The target was reverse transcriptase from Panagrellus redivivus.

Target sequence: MGKGLKLPLNCRRCHSAPETLAHVMGTCSKNNGLINQRHNQVLDLVKKTAGRQKDPKANLQIEPTIKTASGNFRPDLLYVTEKEIHVIDVTCPIEGGQNMQDSRTGKLQKYEPLRQHLEETHGKKATVQTIVIGMLGAWDPENFTTLTSLDIPRHRQVTLARRSIEASIDGTRRIYATHVRKA

Starting minibinder: SKKKKKRKIAREFLEKMREVLRPAEEKKDISLPELDEYSKKKFGKSFEELLDEVWDVLKEEEE

Predicted starting complex, target first:
């Protein structure tokens, strides 16, 4: 068998891509529901933990649609305090190479127009921050800066990190098991 | 204790699962057959079996 050909477009579910880990876990259209559920489970943990703070001057918005001259944006969370506004997105990239850092950088670039819009309309500093958790449970230490910006106390940050890692792994496990099993 | 031993095993499995991506780090991806072959060679188990075992251990730590 002396073939030097590339892998065929043999994904068992979509038939439109090679059957690779990144395709199955992140982009296969047949897995979109489960891929979204993995993300939403992590987001639910974050929003519930952040929602426990009691500062009446702070406001947490979940998946708001924000209209700007540059277009509409829908970040996972928008956290508005007296001093600052934080645009926050959750992402679950595949580990390896620069993928975790690239995902963080991509979110910063994606939301930069929104960040500027919010500074202009509210007259206070705005930031873009990310919670990055690998599909196989890798935790980006910069996430703790984001959790601090959400006013989550340190002991709850540690618990949240553990539960978020578990949610990512469980979501990845469910996607993989569903994908490799045939009907 | 039994719980402490299981937490150590879970951490070891998580570290090993992150190592499974080492061949993909150079390519940034890995095919499912290559992933399973690597998992069986390094850990004696398919990738799905590793995921299930890690999840089972993680669930037990919460109890």
């Amino acid at each position: 068998m002396g073939k030097g050909l590339k892998l065929p477009l043999n994904c068992r579910r979509c038939h439109s891509a090679p059957e690779t880990l990144a395709h199955v876990m992140g982009t296969c259209s047949k897995n979109n529901g489960l891929i979204n559920q993995r993300h939403n489970q992590v987001l639910d943990l974050v929003k519930k933990t952040a929602g426990r703070q009691k500062d009446p001057k702070a406001n947490l918005q979940i998946e708001p649609t924000i209209k700007t001259a540059s277009g509409n944006f829908r970040p996972d969370l928008l956290y508005v305090t007296e001093k600052e506004i934080h645009v926050i997105d959750v992402t679950c990239p595949i580990e390896g190479g620069q993928n975790m850092q690239d995902s963080r950088t991509g979110k910063l670039q994606k939301y930069e127009p929104l960040r500027q819009h919010l500074e202009e309309t509210h007259g206070k500093k705005a930031t873009v921050q990310t919670i990055v958790i690998g599909m196989l449970g890798a935790w980006d230490p910069e996430n703790f800066t984001t959790l601090t910006s959400l006013d989550i106390p340190r002991h709850r940050q540690v618990t949240l990190a553990r539960r978020s890692i578990e949610a990512s792994i469980d979501g990845t496990r469910r996607i993989y098991a569903t994908h490799v099993r045939k009907a | 204790s039994k719980k402490k031993k299981k937490r150590k095993i879970a951490r070891e499995f998580l570290e090993k699962m992150r190592e499974v991506l080492r061949p993909a780090e150079e390519k940034k991806d890995i095919s499912l057959p290559e992933l399973d072959e690597y998992s069986k060679k390094k850990f004696g188990k398919s990738f799905e079996e590793l995921l299930d075992e890690v999840w089972d251990v993680l669930k037990e730590e919460e109890e």

All structures and binding outcomes below came from computed models of the complex, and none was measured.

## Step 1: E48L

With E48L introduced into the binder, predicted binding improved, and the variant became the current lead. In helix 3, the glutamate had rested against target Y176 and A177 and formed a salt bridge with target R181. Leucine gave up the bridge but kept the other contacts, suggesting that a nonpolar side chain suited this aromatic ring and methyl group better than a charged one.

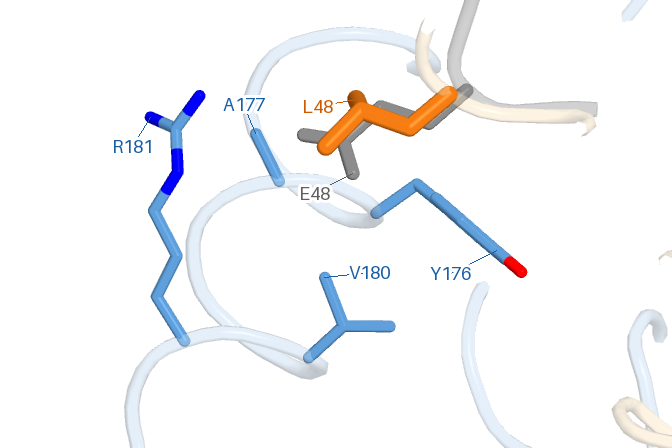
E48L beside target Y176, A177 and R181, with the old side chain in gray, the new one in orange and target residues in blue. Throughout, dashed lines are the polar contacts of just the one model drawn; some don't hold up in repeat predictions, and the text doesn't count them.

## Step 2: D36I

The modelled grip of the D36I variant loosened, so the swap was dropped. Both side chains only grazed target Y176 from helix 2, which left the result unexplained locally. Farther away, binder R18 lost its salt bridge to target E95 and its contact with target L136.

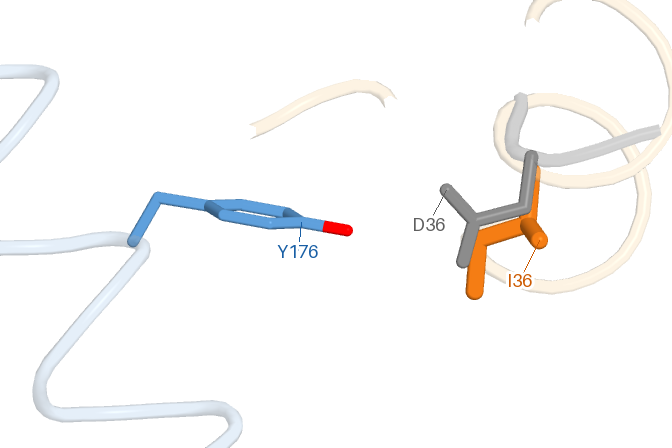
D36I beside target Y176.

## Step 3: E62D

The E62D variant's affinity was estimated to be close to that of the current lead, which stayed in place. Near the end of helix 3, binder E62 had paired with target R163 while sitting near the negative charge of target E166. The shorter aspartate made no lasting contact, so losing an attraction may have offset relieving a repulsion.

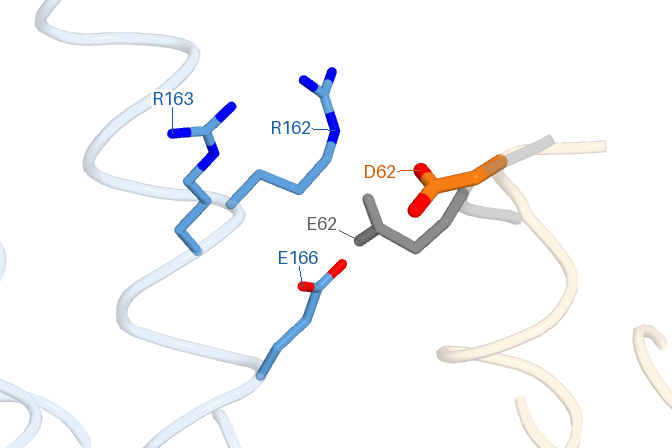
E62D with target R162, R163 and E166.

## Step 4: K27G and D29L

When K27G and D29L went in together, binding was predicted to weaken, and neither was kept. In the binder's loop, D29 had hydrogen-bonded to target T20 and the backbone of target L21 and A22. Leucine's side chain cannot do that, and it only brushed target G4 and T20. Binder position 27 had no stable target contact either way, but glycine could have destabilized helix 1, so either swap may have hurt.

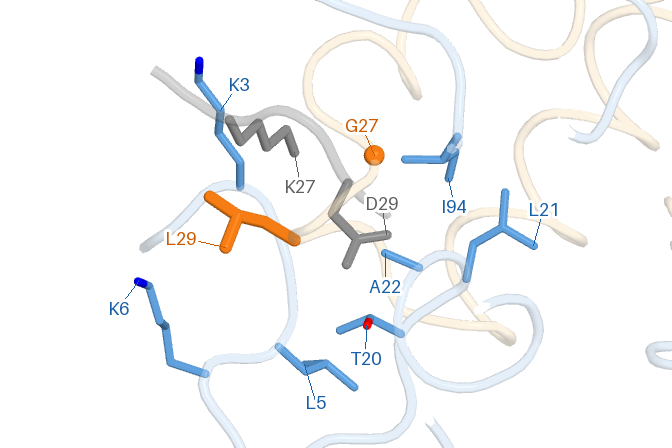
D29L and K27G, with target residues including T20, L21 and A22.

## Step 5: D29L and E62H

The computed grip of the D29L/E62H variant slackened, and the current lead stood. Leucine again removed the hydrogen bonds from binder position 29 to target T20, L21 and A22. Histidine at binder position 62 traded the salt bridge with target R163 for a hydrogen bond with target E166. Having appeared in both setbacks, D29L was the likelier cause, though it was not tested alone.

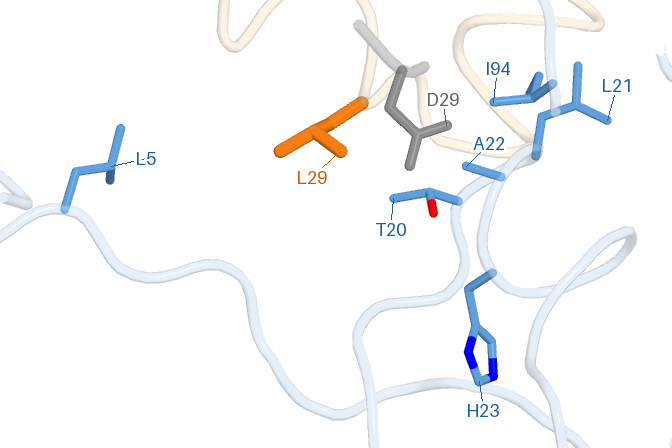
D29L with target T20, L21, A22 and H23.

## Step 6: K28R, I30Q and F47W

With K28R, I30Q and F47W, estimated affinity fell far below that of the current lead, and the set was discarded. In the binder's loop, R28 made only glancing contacts, and Q30 lost the backbone hydrogen bond and close fit that isoleucine had with target L21. In helix 3, binder W47 reached target L136 as well as L21 and Y176. The binder also shifted on the target, perhaps to accommodate the larger ring, but the swaps' effects could not be separated.

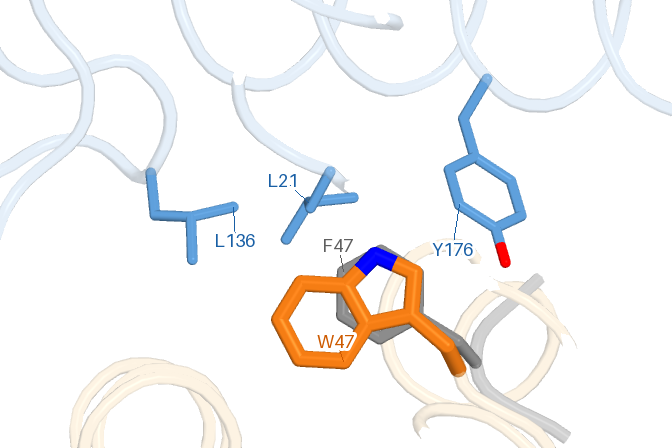
F47W among target L21, L136 and Y176.

## Step 7: S31T and E62Q

Introducing S31T and E62Q left predicted binding about the same, and neither was carried forward. Like serine, threonine in the binder's loop only skimmed target E19 and T20. Binder Q62 lost the bridge to target R163 but replaced the repulsion from target E166 with a hydrogen bond, plausibly an even trade.

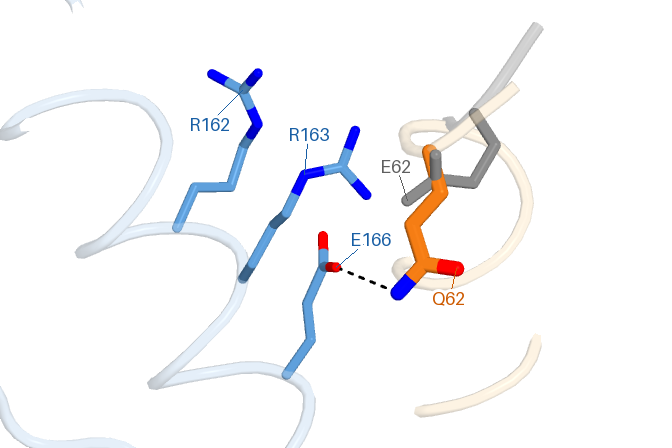
E62Q with target R162, R163 and E166.

## Step 8: K27L and L48A

The K27L/L48A variant's hold on the target loosened in the model, so both swaps were dropped. Binder position 27 still made no regular contact. Alanine at binder position 48 touched target Y176 but no longer reached target A177. The likely reading was that this spot needed some bulk as well as nonpolar character, although K27L could have contributed.

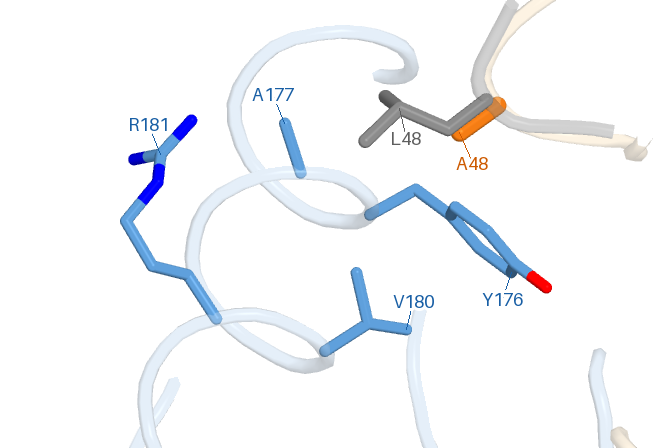
L48A with target Y176, A177, V180 and R181.

## Step 9: L32I, F47L and E62L

Affinity for the L32I/F47L/E62L variant was estimated to be far lower than for the current lead, which was retained. The binder could not be placed reliably, so there were no new contacts to interpret. Beforehand, binder L32 and F47 had both leaned on target Y176, with F47 also meeting target L21. Disturbing that hydrophobic cluster was a possible cause, but no single swap could be blamed.

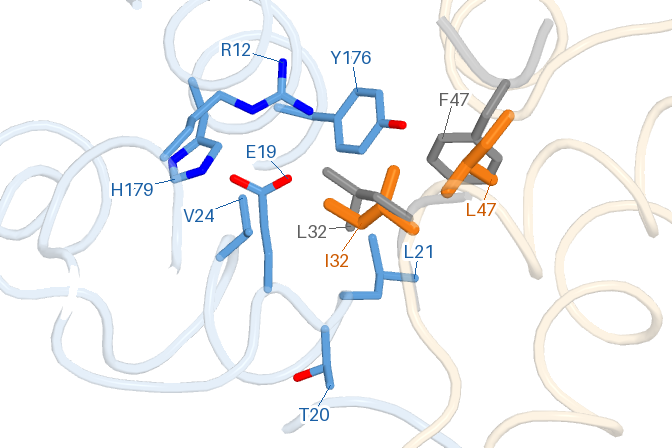
L32I and F47L with target E19, L21, V24 and Y176.

## Step 10: M17R and F47K

Once M17R and F47K were introduced, predicted binding weakened sharply, and the pair was rejected. Again, no trustworthy arrangement of the complex emerged. Binder M17, in helix 1, had lightly touched target L136, while binder F47 had lain against target L21 and Y176. Both swaps would have put positive charges beside largely nonpolar surfaces, where shedding water was probably costly.

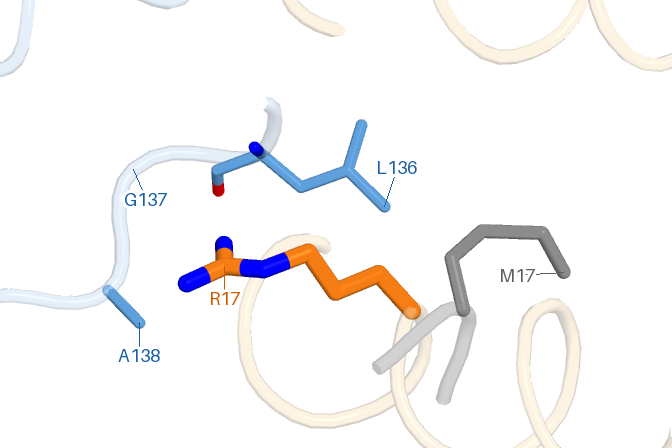
M17R laid onto the earlier design's pose, with target L136, G137 and A138.

## Step 11: F13T and L32I

The predicted grip of the F13T/L32I variant tightened, making it the current lead. At the start of helix 2, binder I32 kept the backbone hydrogen bond to target E19 and the contacts with target T20, V24 and Y176, and added target L21. Isoleucine's different branching may have fitted this patch better, and it evidently was not ruinous in itself in step 9.

Binder position 13 had no steady partner on the target, but nearby L14 and M17 gained contacts with target I169 and L136, respectively. F13T might therefore have helped by letting helix 1 settle differently.

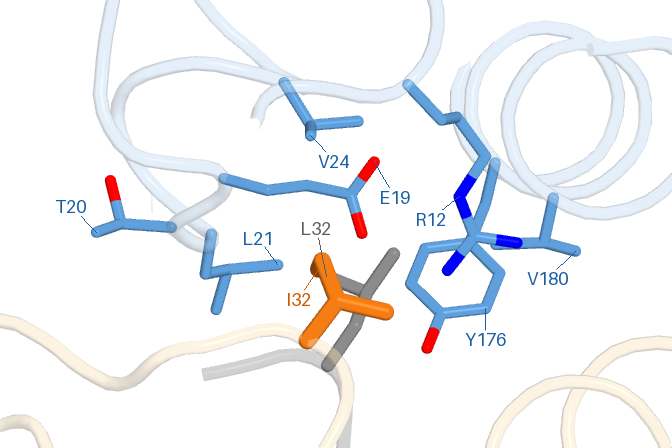
L32I with target E19, T20, L21, V24 and Y176.

## Step 12: D52E and E53Q

The D52E/E53Q variant's estimated affinity exceeded that of the current lead, and both helix 3 swaps were carried forward. Binder D52 had formed a salt bridge only with target R181. Glutamate, longer by a methylene group, kept that bridge while also lying against target R173 and pairing with its charge. The extra reach seemed the likeliest explanation, though an indirect effect of E53Q, which made no stable target contact, remained possible.

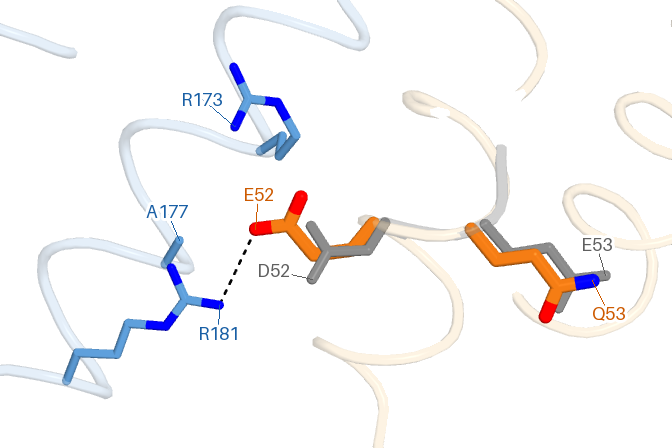
D52E and E53Q with target R173, A177 and R181.

## Step 13: L14F

With L14F in the binder, binding was expected to weaken, so leucine stayed. From helix 1, it had contacted both target L136 and I169, whereas phenylalanine retained only I169. Binder R18 also lost its salt bridge to target E95 and its hydrogen bond to the backbone of target L136. The ring was probably too bulky to preserve the seating of this helix.

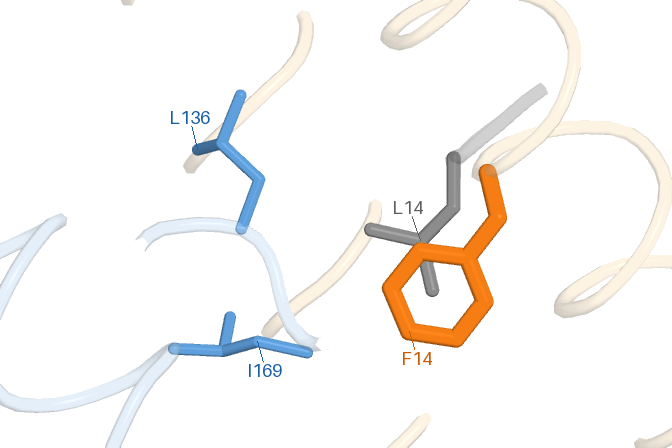
L14F with target L136 and I169.

## Step 14: L35A

The modelled grip of the L35A variant loosened, and the swap was not kept. In helix 2, leucine had spanned target L21 and Y176, but alanine reached only L21. Trimming the side chain likely left this hydrophobic patch underfilled, although contacts along binder helix 1 also rearranged.

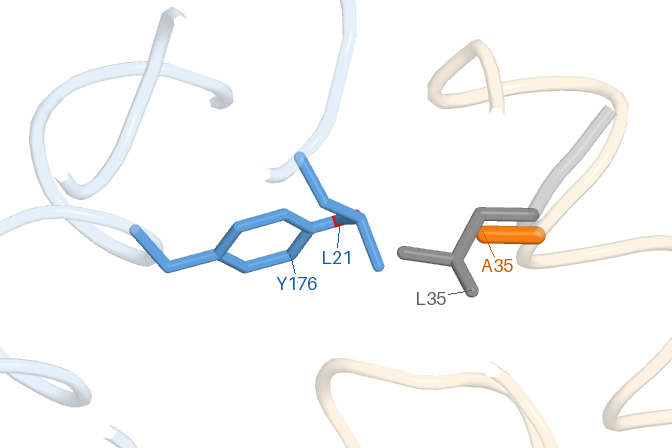
L35A with target L21 and Y176.

## Step 15: L21M

The L21M variant's affinity was estimated to be near that of the current lead, so leucine remained. The binder's own L21, in helix 1, had contacted target M135, and methionine extended to target L21 and L136 as well. Touching more residues brought no clear gain, perhaps because holding a more flexible side chain in place carried its own cost.

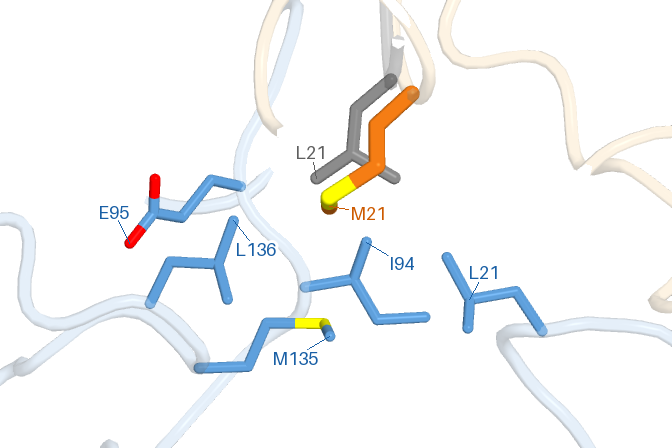
Binder L21M with target L21, M135 and L136.

## Step 16: M17W, E25R and D29Y

Adding M17W, E25R and D29Y weakened predicted binding greatly, and all were discarded. Binder W17 gained a hydrogen bond to the backbone of target L136, and binder R25 made a backbone hydrogen bond with target G97. Against that, binder Y29 lost aspartate's hydrogen bonds to target T20 and A22, binder L14 came away from target L136 and I169, and binder R18 lost its bridge to target E95. Together, the larger residues appeared to disrupt more than they added.

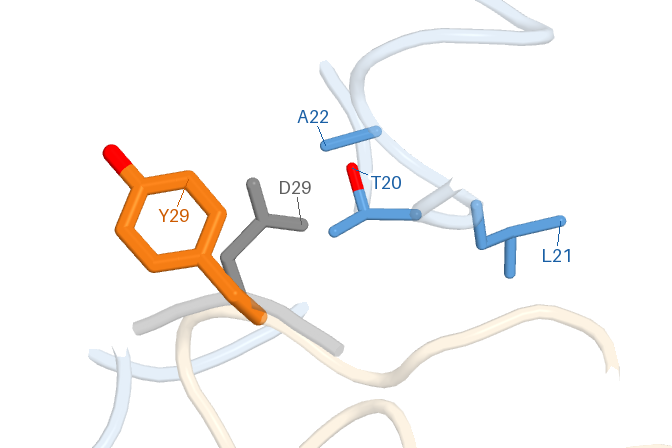
D29Y with target T20, L21 and A22.

## Step 17: P23V, I30M and E62K

The computed grip of the P23V/I30M/E62K variant tightened, and it became the current lead. Binder position 23 made no lasting target contact, but replacing proline may have steadied helix 1. Binder K62 gave up a salt bridge, by then with target R162, and removed the repulsion from target E166, although similar trades had earlier made little difference.

In the binder's loop, M30 lost the backbone hydrogen bond to target L21, and D29 let go of target T20. Binder E25, meanwhile, gained a hydrogen bond to target N99. These mixed changes did not clearly explain the improvement.

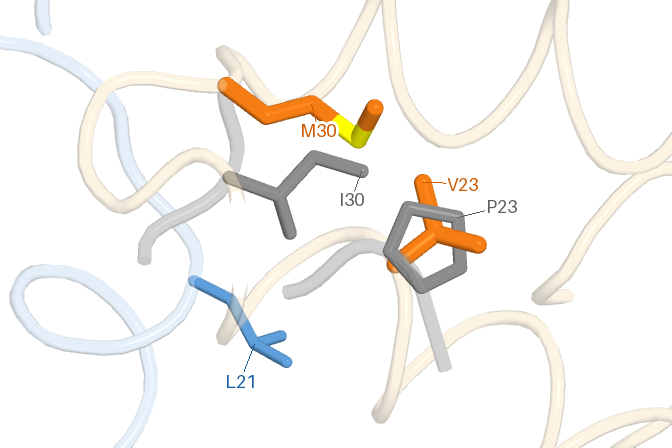
I30M and P23V with target L21.

## What the predictions favored

The design from step 17 was the best overall and was predicted to bind far better than the start. It carried F13T, P23V, I30M, L32I, E48L, D52E, E53Q and E62K.

Final sequence: SKKKKKRKIARETLEKMREVLRVAEEKKDMSIPELDEYSKKKFGKSFLELLEQVWDVLKEEKE

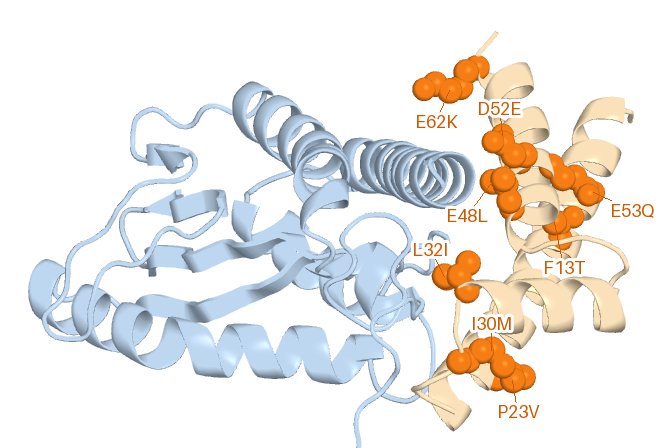
The whole final complex, with the target in pale blue, the binder in pale orange and side chains that differ from the start as orange spheres.

The predictions favored well-fitted hydrophobic side chains over target L21, V24, Y176 and A177, supplied by binder I32, L35, F47 and L48. Leucine beat glutamate at binder position 48 and alanine at 35. Binder L14, M17 and L21 covered the nonpolar patch around target M135 and L136, with leucine preferred to phenylalanine at 14 and methionine tolerated at 21. Binder L51, V54, W55 and L58 lined the target helix from E166 to R173, but were never varied.

Around those patches, the favored design offered complementary charges, with binder E52 reaching target R173 and R181, and binder R18 pairing with target E95. That last bridge disappeared in several variants predicted to be weaker. Binder position 62 accepted a range of polar residues.

The models argued against shrinking the binder's leucines at 35 and 48 or enlarging the one at 14. Every variant replacing binder F47 fared far worse, and every one replacing D29 with leucine or tyrosine lost ground. Those swaps always came with others, and D29's hydrogen bonds did not persist in the final design, but the cautious choice was to keep phenylalanine at 47 and aspartate at 29, and to avoid burying new charges against the target's hydrophobic patches.